Nanobody design review: a Nitrosovibrio monooxygenase

The target is an antibiotic biosynthesis monooxygenase from Nitrosovibrio sp. Nv17. The site spans a helix, the loop that follows it and neighbouring strands, and it offers both nonpolar and charged side chains. Everything said here about structures and binding outcomes is computed, not measured.

Target sequence: MVLYFVASMATPATRRGRPFGPGVRAMLAVIYRWKLHAGKEKAFIQAWSRMTALVRRHHGSRGSRLHKAGDETYLAYAQWPDRQTFMAFLAHAPTPAEARLLQSMQDCTKQSFERMEMDMVAGRLDAP

Starting nanobody: QVQLVESGGGSVQAGGSLRLSCAASGVPPSIEAQGWFRQAPGKQREFVAAIFLRDGSTYYADSVKGRFTITRDNAKNTMYLQMDSLKPEDTAVYYCNAKEKLPGMSNKDYWGQGTQVTVSS

In silico complex, binder last:
Amino acid sequence: MVLYFVASMATPATRRGRPFGPGVRAMLAVIYRWKLHAGKEKAFIQAWSRMTALVRRHHGSRGSRLHKAGDETYLAYAQWPDRQTFMAFLAHAPTPAEARLLQSMQDCTKQSFERMEMDMVAGRLDAP
Amino acid sequence: QVQLVESGGGSVQAGGSLRLSCAASGVPPSIEAQGWFRQAPGKQREFVAAIFLRDGSTYYADSVKGRFTITRDNAKNTMYLQMDSLKPEDTAVYYCNAKEKLPGMSNKDYWGQGTQVTVSS
């Protein structure tokens, strides 16, 4: 049985955009966590989704994913291109639309937790 | 109870300088940032500059970067905005702001009364 050595598959050259190589710390991630009132999950997800869209559209967020992490517990993993962009978002005054969406999320929430800010130091995730 | 009091506003010719001060009292430990916003007639209030208390990092709107400098004197509990190379477009009421970190995605804003800055041609 003869195995053909396939010449190294041309890995598409890694785009030279935003590497996570040595000396680069371009990406910030933020973890949010909530415990919801029972029966409020659909309303929370709707408000969260709309708020996340506004933050991405108007404040430079790279988006977020919302996860269910057990009964009533929800966790969002948000990404930002850099800490400067996130801090500008934190410094802004909420618009009336943002304030209404944040209130809707709070109305669904039994308990909220302090956010966690994380600098990315390595990345090896596959595309979904 | 948080109180923020601005001072140092006034009139100046284009190219001139002003220094705004914001004296703070009743500041809870959960305040994460202080900053300046401004509002010109007929416009929405806009971000100018912020300083984060944990690490002293500063952030500026693009329109003022390189001309304005935010600083804080921790001993006096006072924040400053040094405004250099002023332009008529900088004419506005300037508001001191403090932002309290709340659980979840919520923050609470505290505002001063505002101080007028007028830059004439």
């Amino acid at each position: 049985m003869v195995l053909y050595f396939v010449a190294s598959m041309a890995t598409p050259a890694t785009r030279r955009g935003r590497p996570f190589g040595p000396g680069v710390r371009a990406m910030l991630a933020v973890i949010y966590r909530w415990k919801l009132h029972a029966g409020k999950e659909k309303a929370f997800i709707q408000a969260w989704s709309r708020m996340t869209a506004l933050v991405r559209r108007h404040h430079g967020s790279r988006g977020s994913r919302l996860h269910k992490a057990g009964d009533e517990t929800y966790l969002a993993y948000a990404q930002w291109p850099d800490r400067q962009t996130f801090m500008a978002f934190l410094a802004h005054a909420p618009t009336p639309a943002e304030a209404r969406l944040l209130q809707s999320m709070q109305d669904c929430t039994k308990q909220s937790f302090e956010r966690m800010e994380m600098d990315m130091v390595a990345g090896r995730l596959d595309a979904p | 109870q948080v109180q923020l009091v601005e001072s140092g506003g006034g009139s100046v010719q284009a190219g001139g300088s002003l220094r705004l001060s914001c004296a703070a009292s009743g500041v809870p430990p959960s305040i994460e940032a202080q900053g300046w916003f401004r509002q010109a007639p007929g416009k929405q209030r806009e971000f100018v500059a912020a300083i984060f208390l944990r690490d002293g990092s500063t952030y500026y709107a693009d329109s003022v970067k390189g001309r304005f400098t935010i600083t804080r004197d921790n001993a006096k509990n006072t924040m400053y905005l040094q405004m250099d190379s002023l332009k008529p477009e900088d004419t506005a009421v300037y508001y001191c702001n403090a932002k309290e970190k709340l659980p979840g995605m919520s923050n609470k804003d505290y505002w001063g009364q505002g101080t007028q800055v007028t830059v004439s041609s």

Residues are numbered sequentially along each chain, without an antibody numbering scheme. In the starting model, Phe52 and Tyr59 of the binder's CDR2 loop cover the target helix at Gln84, Met87 and Leu90, while framework Phe47 and Phe37 rest on target Ala91 and His92. CDR3 reaches from the end of that helix to the strands, and Glu32 of CDR1 forms a salt bridge with target Arg115.

Design 1. With p.Ser106Phe in CDR3, computed binding goes up relative to the start. The serine has no lasting contact, whereas the phenylalanine lies against target Trp34, Leu102, Met105, Gln106 and Ser112. Its ring probably fills a largely nonpolar space between the strands and a second helix. Binder Pro103 gains a backbone hydrogen bond to target Ser112, and binder Met105 meets the target's own Met105, although binder Lys101 stops packing against target Glu114. This becomes the current lead.

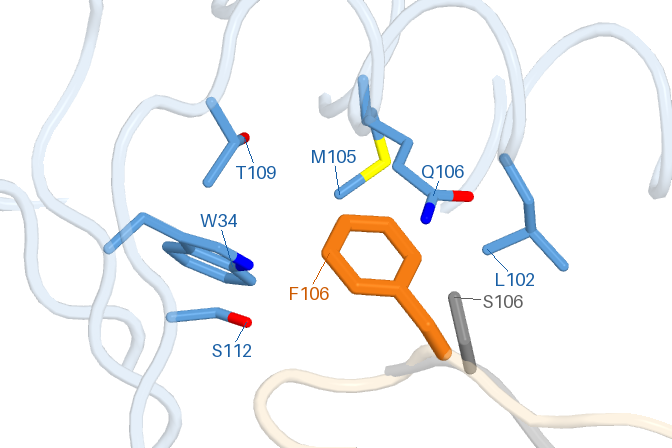
The p.Ser106Phe mutation, with the old side chain in gray, the new one in orange, and target residues including Trp34, Leu102 and Met105 in blue. Throughout, dashed lines are the polar contacts of just the one model drawn; the text counts only contacts that most of the models share.

Design 2. Combining p.Gly104Asp and p.Phe106Val in CDR3 makes the modelled interaction weaker than in the current lead. The glycine's backbone hydrogen bond with target Phe113 gives way to a bond from the aspartate to target Gln106. The valine reaches only target Phe89 and Leu102, and the binder changes position. Losing either the backbone pairing or the ring could be responsible.

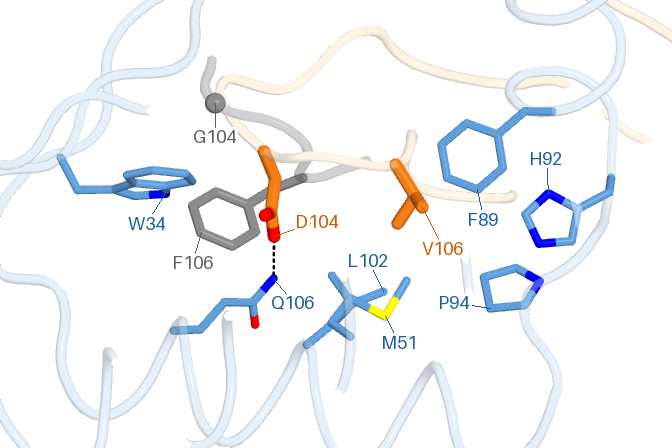
Mutations p.Gly104Asp and p.Phe106Val near target Phe89, Leu102 and Gln106, with the old binder overlaid on the new pose.

Design 3. The CDR3 mutation p.Lys99Arg sends computed binding sharply down. The lysine lies along target Leu90 and Ala91 and donates a hydrogen bond to the backbone of target His92. With arginine, the binder cannot be placed reliably, so there are no new contacts to interpret. Keeping the positive charge is evidently not enough in this sequence.

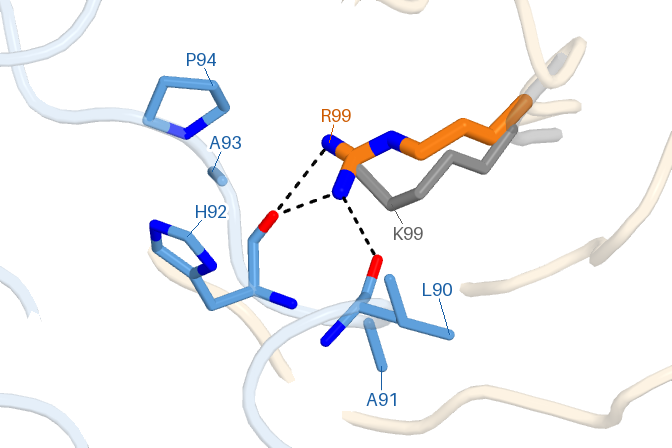
The p.Lys99Arg mutation beside target residues Leu90 through Pro94.

Design 4. Under p.Phe106Trp, computed binding stays about level. The tryptophan keeps the contacts with target Trp34, Leu102, Met105 and Gln106, adds Thr109 and hydrogen-bonds to Ser112, while binder Pro103 loses its own bond to that serine. The site seems to have room for a larger ring, with gains and losses roughly cancelling. The current lead keeps Phe106.

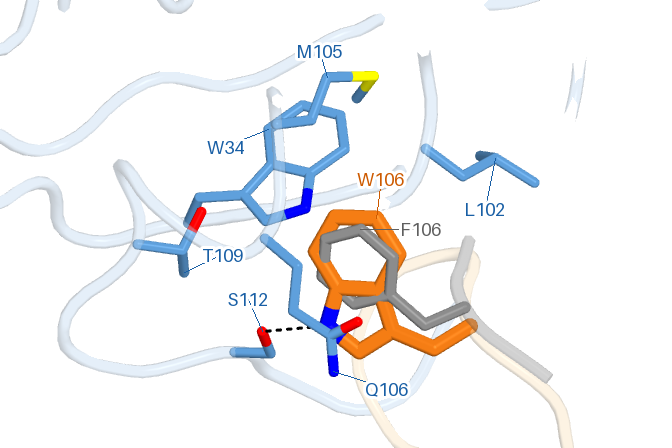
The p.Phe106Trp mutation among target Trp34, Leu102, Thr109 and Ser112.

Design 5. The modelled interaction gets weaker with p.Met105Pro in CDR3. The binder's methionine touches target Tyr32, Trp34, Leu102 and Met105, and proline retains only the two aromatic partners. The binder shifts, its Phe106 leaves target Trp34 and Ser112, and its Pro103 loses the hydrogen bond to Ser112. Proline's short reach and constrained backbone may both disturb the loop.

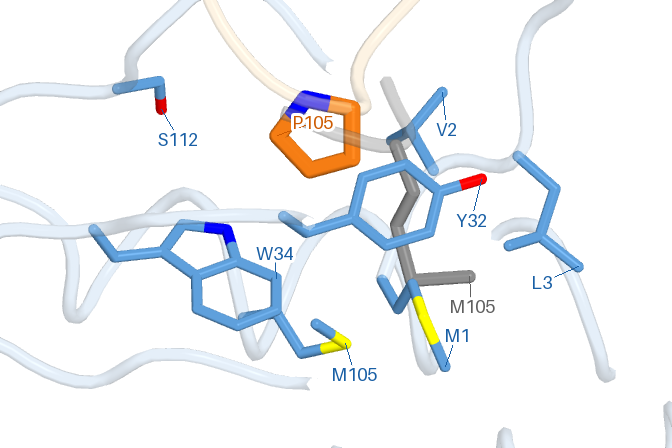
The p.Met105Pro mutation with target Tyr32, Trp34, Met105 and Ser112.

Design 6. In CDR2, p.Ser57Ala is expected to hurt binding. The serine only grazes target Met87, the alanine has no consistent partner, and the binder settles differently. So slight a contact does not explain the result.

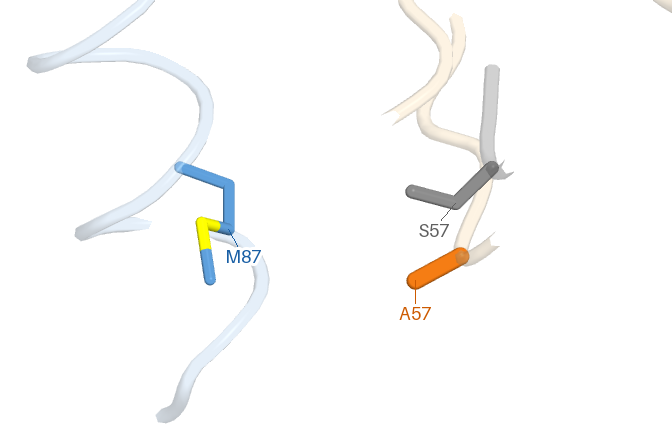
The p.Ser57Ala mutation next to target Met87.

Design 7. With p.Phe106Leu, computed binding goes down. Where the ring nestles between target Trp34 and Leu102, leucine merely brushes target Gln106. The binder moves, gaining a hydrogen bond from its Lys99 to the backbone of target Leu90 but giving up contacts made by its Phe37, Pro103 and Met105. Binder Glu32 also approaches the like-charged target Glu117. Hydrophobicity alone appears insufficient at this position.

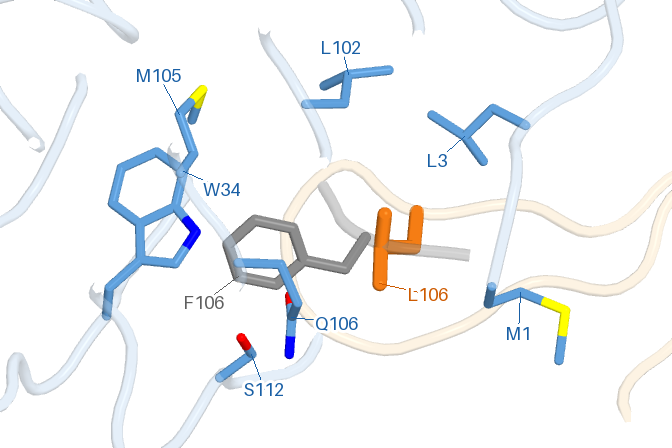
The p.Phe106Leu mutation with target Trp34, Leu102 and Gln106.

Design 8. The CDR3 pair p.Pro103Gln and p.Met105Phe weakens the modelled interaction. Glutamine preserves proline's contacts with target Ser112 and Phe113 and adds Glu114. Phenylalanine keeps target Tyr32, Leu102 and Met105, but trades Trp34 for Met51 and Phe89. The cost could come from leaving Trp34 or from losing proline's rigidity, and this design cannot separate the two.

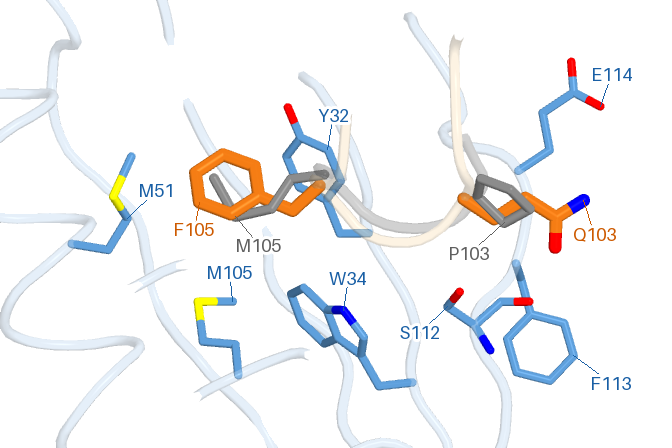
Mutations p.Pro103Gln and p.Met105Phe with target Tyr32, Trp34, Met51 and Phe113.

Design 9. Together, p.Tyr59Trp in CDR2 and p.Phe106Ile in CDR3 are expected to hurt binding. Tryptophan covers target Gln84 and Met87, as tyrosine does, while isoleucine holds on to only target Leu102 and Gln106. The binder is displaced, and its Pro103 and Met105 each lose a contact. The thinner CDR3 packing is a plausible cause, though neither mutation is tested alone.

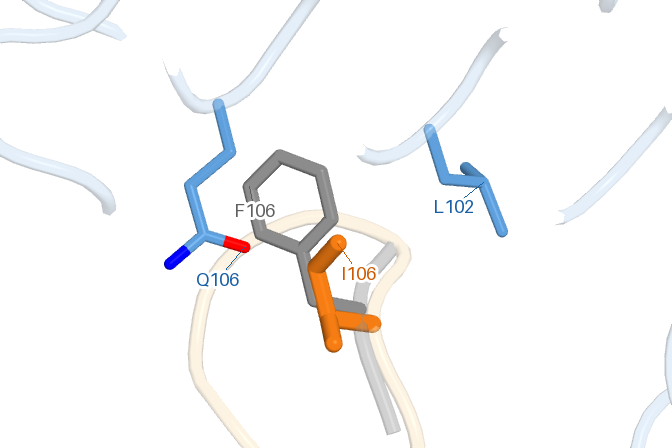
The p.Phe106Ile mutation near target Leu102 and Gln106, with the old binder overlaid on the new pose.

Design 10. Computed binding goes down with p.Phe106Met. Methionine only skims target Leu102 and Gln106, leaving the ring's other partners behind. As the binder shifts, its Phe37, Lys99 and Lys101 pick up contacts, but its Pro103 loses both the bond to target Ser112 and the packing against Phe113. A flexible chain seems a poor substitute for a broad, flat ring.

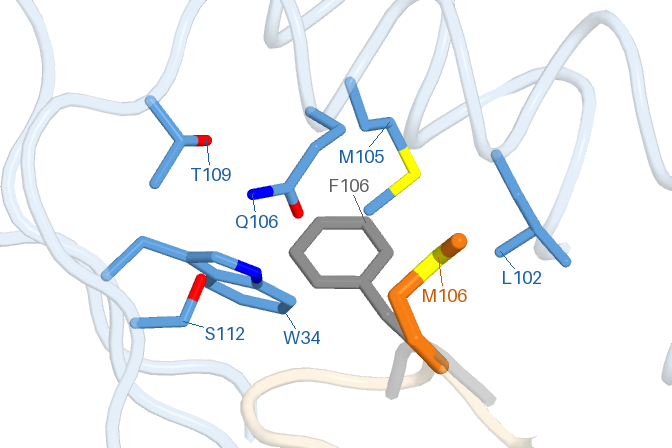
The p.Phe106Met mutation among target Trp34, Leu102, Gln106 and Ser112.

Design 11. The CDR2 mutation p.Phe52Leu makes the modelled interaction much weaker. In the current lead, the phenylalanine spans Met87, Leu90 and Ala91, a nonpolar face of the target helix. The leucine variant yields no trustworthy model of the complex, which suggests that this ring is an anchor that a smaller side chain cannot replace.

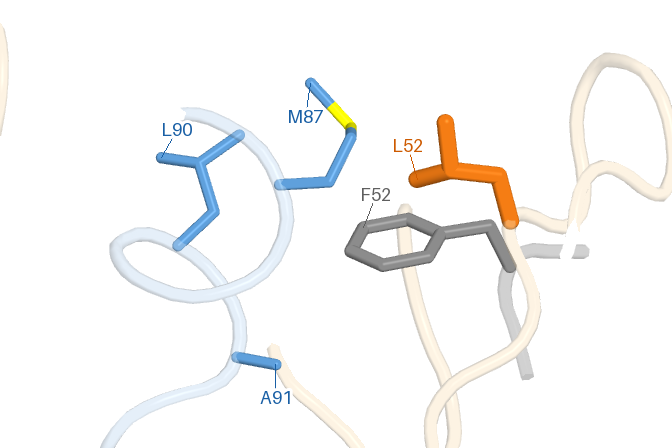
The p.Phe52Leu mutation facing target Met87, Leu90 and Ala91.

Design 12. Introducing p.Phe106Glu is expected to hurt binding. The ring's extensive packing shrinks to glancing contact with target Leu102 and Gln106. Binder Pro103 loses its bond to target Ser112, and the Met105 side chains of the two proteins part. A carboxylate is costly to bury and probably suits this mostly nonpolar patch badly.

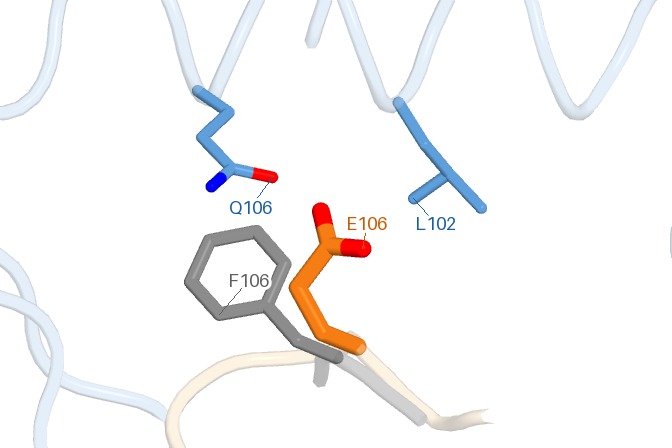
The p.Phe106Glu mutation near target Leu102 and Gln106, with the old binder overlaid on the new pose.

Design 13. With p.Tyr59Val in CDR2, the modelled interaction gets stronger. Tyrosine rests on target Gln84 and Met87, whereas valine sits against Met87 and Ala88, and binder Ser57 now packs against Met87 too. The compact, nonpolar side chain may let CDR2 fit the helix more closely. This design, carrying Val59 and Phe106, becomes the current lead.

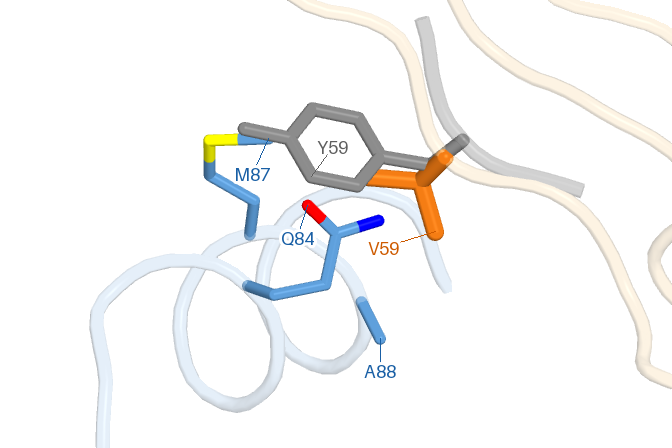
The p.Tyr59Val mutation beside target Gln84, Met87 and Ala88.

Design 14. Adding p.Val59Thr and p.Phe106Leu to the current lead brings computed binding down. Threonine resembles valine in shape but is more polar, and it makes only faint contact with target Gln84, Met87, Ala88 and Ala91. Of the ring's partners, leucine retains just target Gln106. Leucine alone is already unfavorable in design 7, so threonine's share is uncertain.

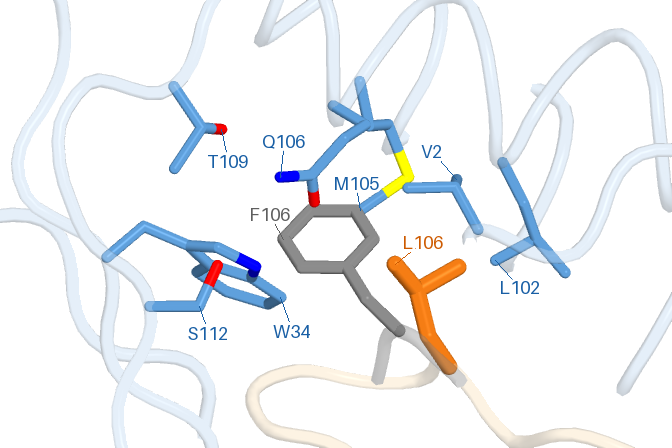
The p.Phe106Leu mutation with target Trp34, Leu102, Met105 and Gln106.

Design 15. The CDR3 mutations p.Pro103Asp and p.Met105Asp leave the modelled interaction weaker. Binder Asp103 stays against target Ser112 and Phe113 and adds a backbone hydrogen bond to Ser112. Binder Asp105 keeps target Tyr32 but loses Trp34, Leu102 and Met105. A short, charged side chain in that hydrophobic cluster is a likely liability, although the two mutations are not tested separately.

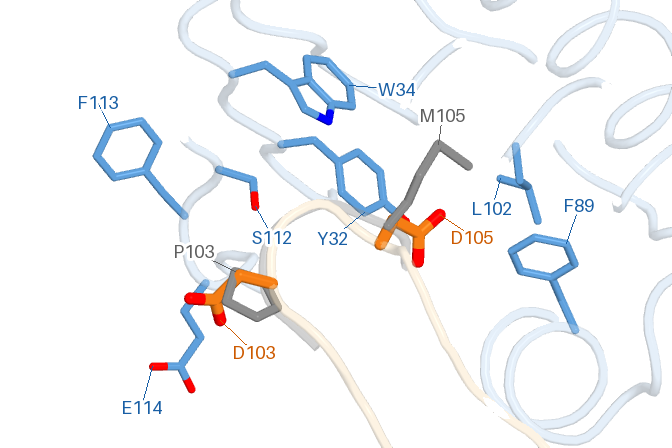
Mutations p.Pro103Asp and p.Met105Asp with target Tyr32, Trp34, Ser112 and Phe113.

Design 16. With p.Lys99Arg and p.Asn107Tyr in CDR3, computed binding goes up. Arginine gives up lysine's packing against target Leu90 and Ala91, but hydrogen-bonds to the backbone of Leu90 as well as His92, a role that suits its several donor groups. Tyrosine reaches target Leu102, where asparagine has no stable contact, and binder Trp111 leaves target Ala93. Arginine alone is strongly unfavorable in design 3, so its effect seems to depend on binder Tyr107, Val59 or both. Tyrosine is never tested alone, so the gain belongs to the pair, and both enter the current lead.

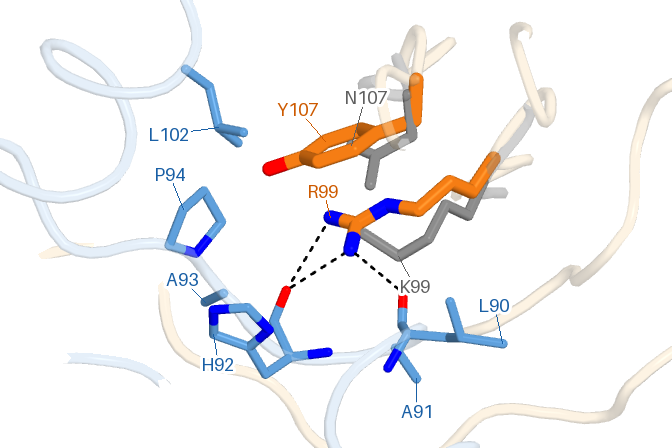
Mutations p.Lys99Arg and p.Asn107Tyr with target Leu90, His92 and Leu102.

Design 17. The CDR3 mutation p.Met105Tyr is expected to hurt binding greatly. Tyrosine meets the same target residues as methionine: Tyr32, Trp34, Leu102 and Met105. The binder nevertheless moves, and its Gly104 loses a backbone hydrogen bond to target Trp34 while its Pro103 gains one to Ser112. The stiff, bulky ring may push the loop out of place, but the contacts do not account for so large a drop.

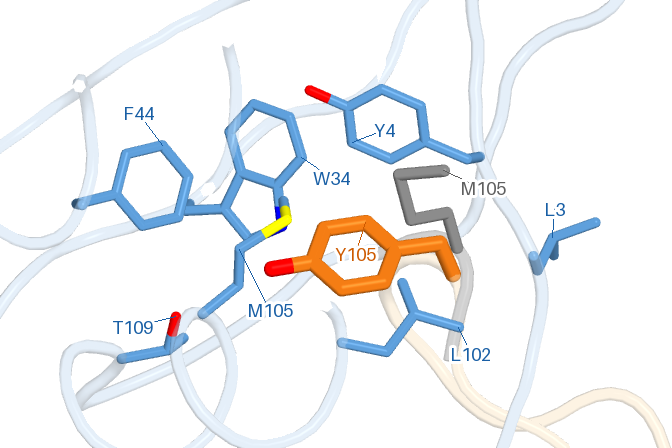
The p.Met105Tyr mutation among target Trp34, Leu102 and Met105.

The best design overall is design 16, which carries p.Tyr59Val, p.Lys99Arg, p.Ser106Phe and p.Asn107Tyr. Its computed binding is far stronger than that of the starting nanobody, and its interface is predicted with confidence.

Final nanobody: QVQLVESGGGSVQAGGSLRLSCAASGVPPSIEAQGWFRQAPGKQREFVAAIFLRDGSTVYADSVKGRFTITRDNAKNTMYLQMDSLKPEDTAVYYCNAREKLPGMFYKDYWGQGTQVTVSS

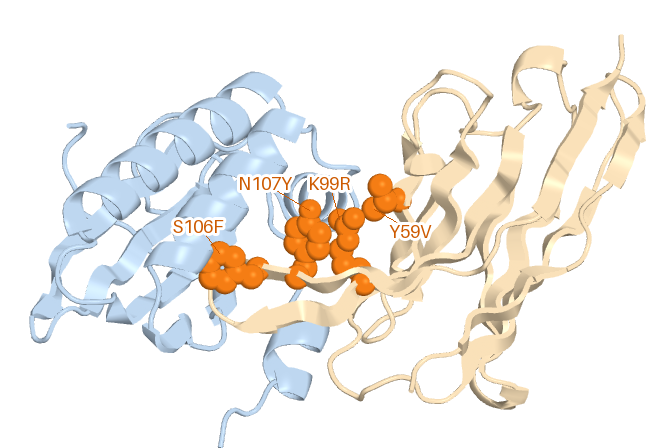
The whole final complex, with the target in pale blue, the binder in pale orange and the side chains that differ from the start as orange spheres.

Against this target, the predictions favor a hydrophobic CDR3 segment covering target Tyr32, Trp34, Leu102 and Met105. Binder position 106 needs a large aromatic ring, with phenylalanine and tryptophan about equal, and position 105 does best with a long, flexible methionine. Binder Pro103 and Gly104 hold the loop along the target strand at Ser112 and Phe113 and are reasonable to keep, though neither is varied alone. Binder Arg99 and Tyr107 are favored together in the presence of Val59, the arginine bonding to the backbone at the end of the target helix and the tyrosine covering target Leu102.

Along that helix, around target Met87, the models prefer phenylalanine at binder position 52, a compact valine at 59 and serine over alanine at 57. The salt bridge from binder Glu32 to target Arg115 and the framework contacts of Phe37 and Phe47 are present in the final model but untested. The predictions argue against aliphatic or acidic side chains at binder position 106, leucine at 52, arginine at 99 without its accompanying mutations, and proline or tyrosine at 105, where phenylalanine and aspartate are also suspect.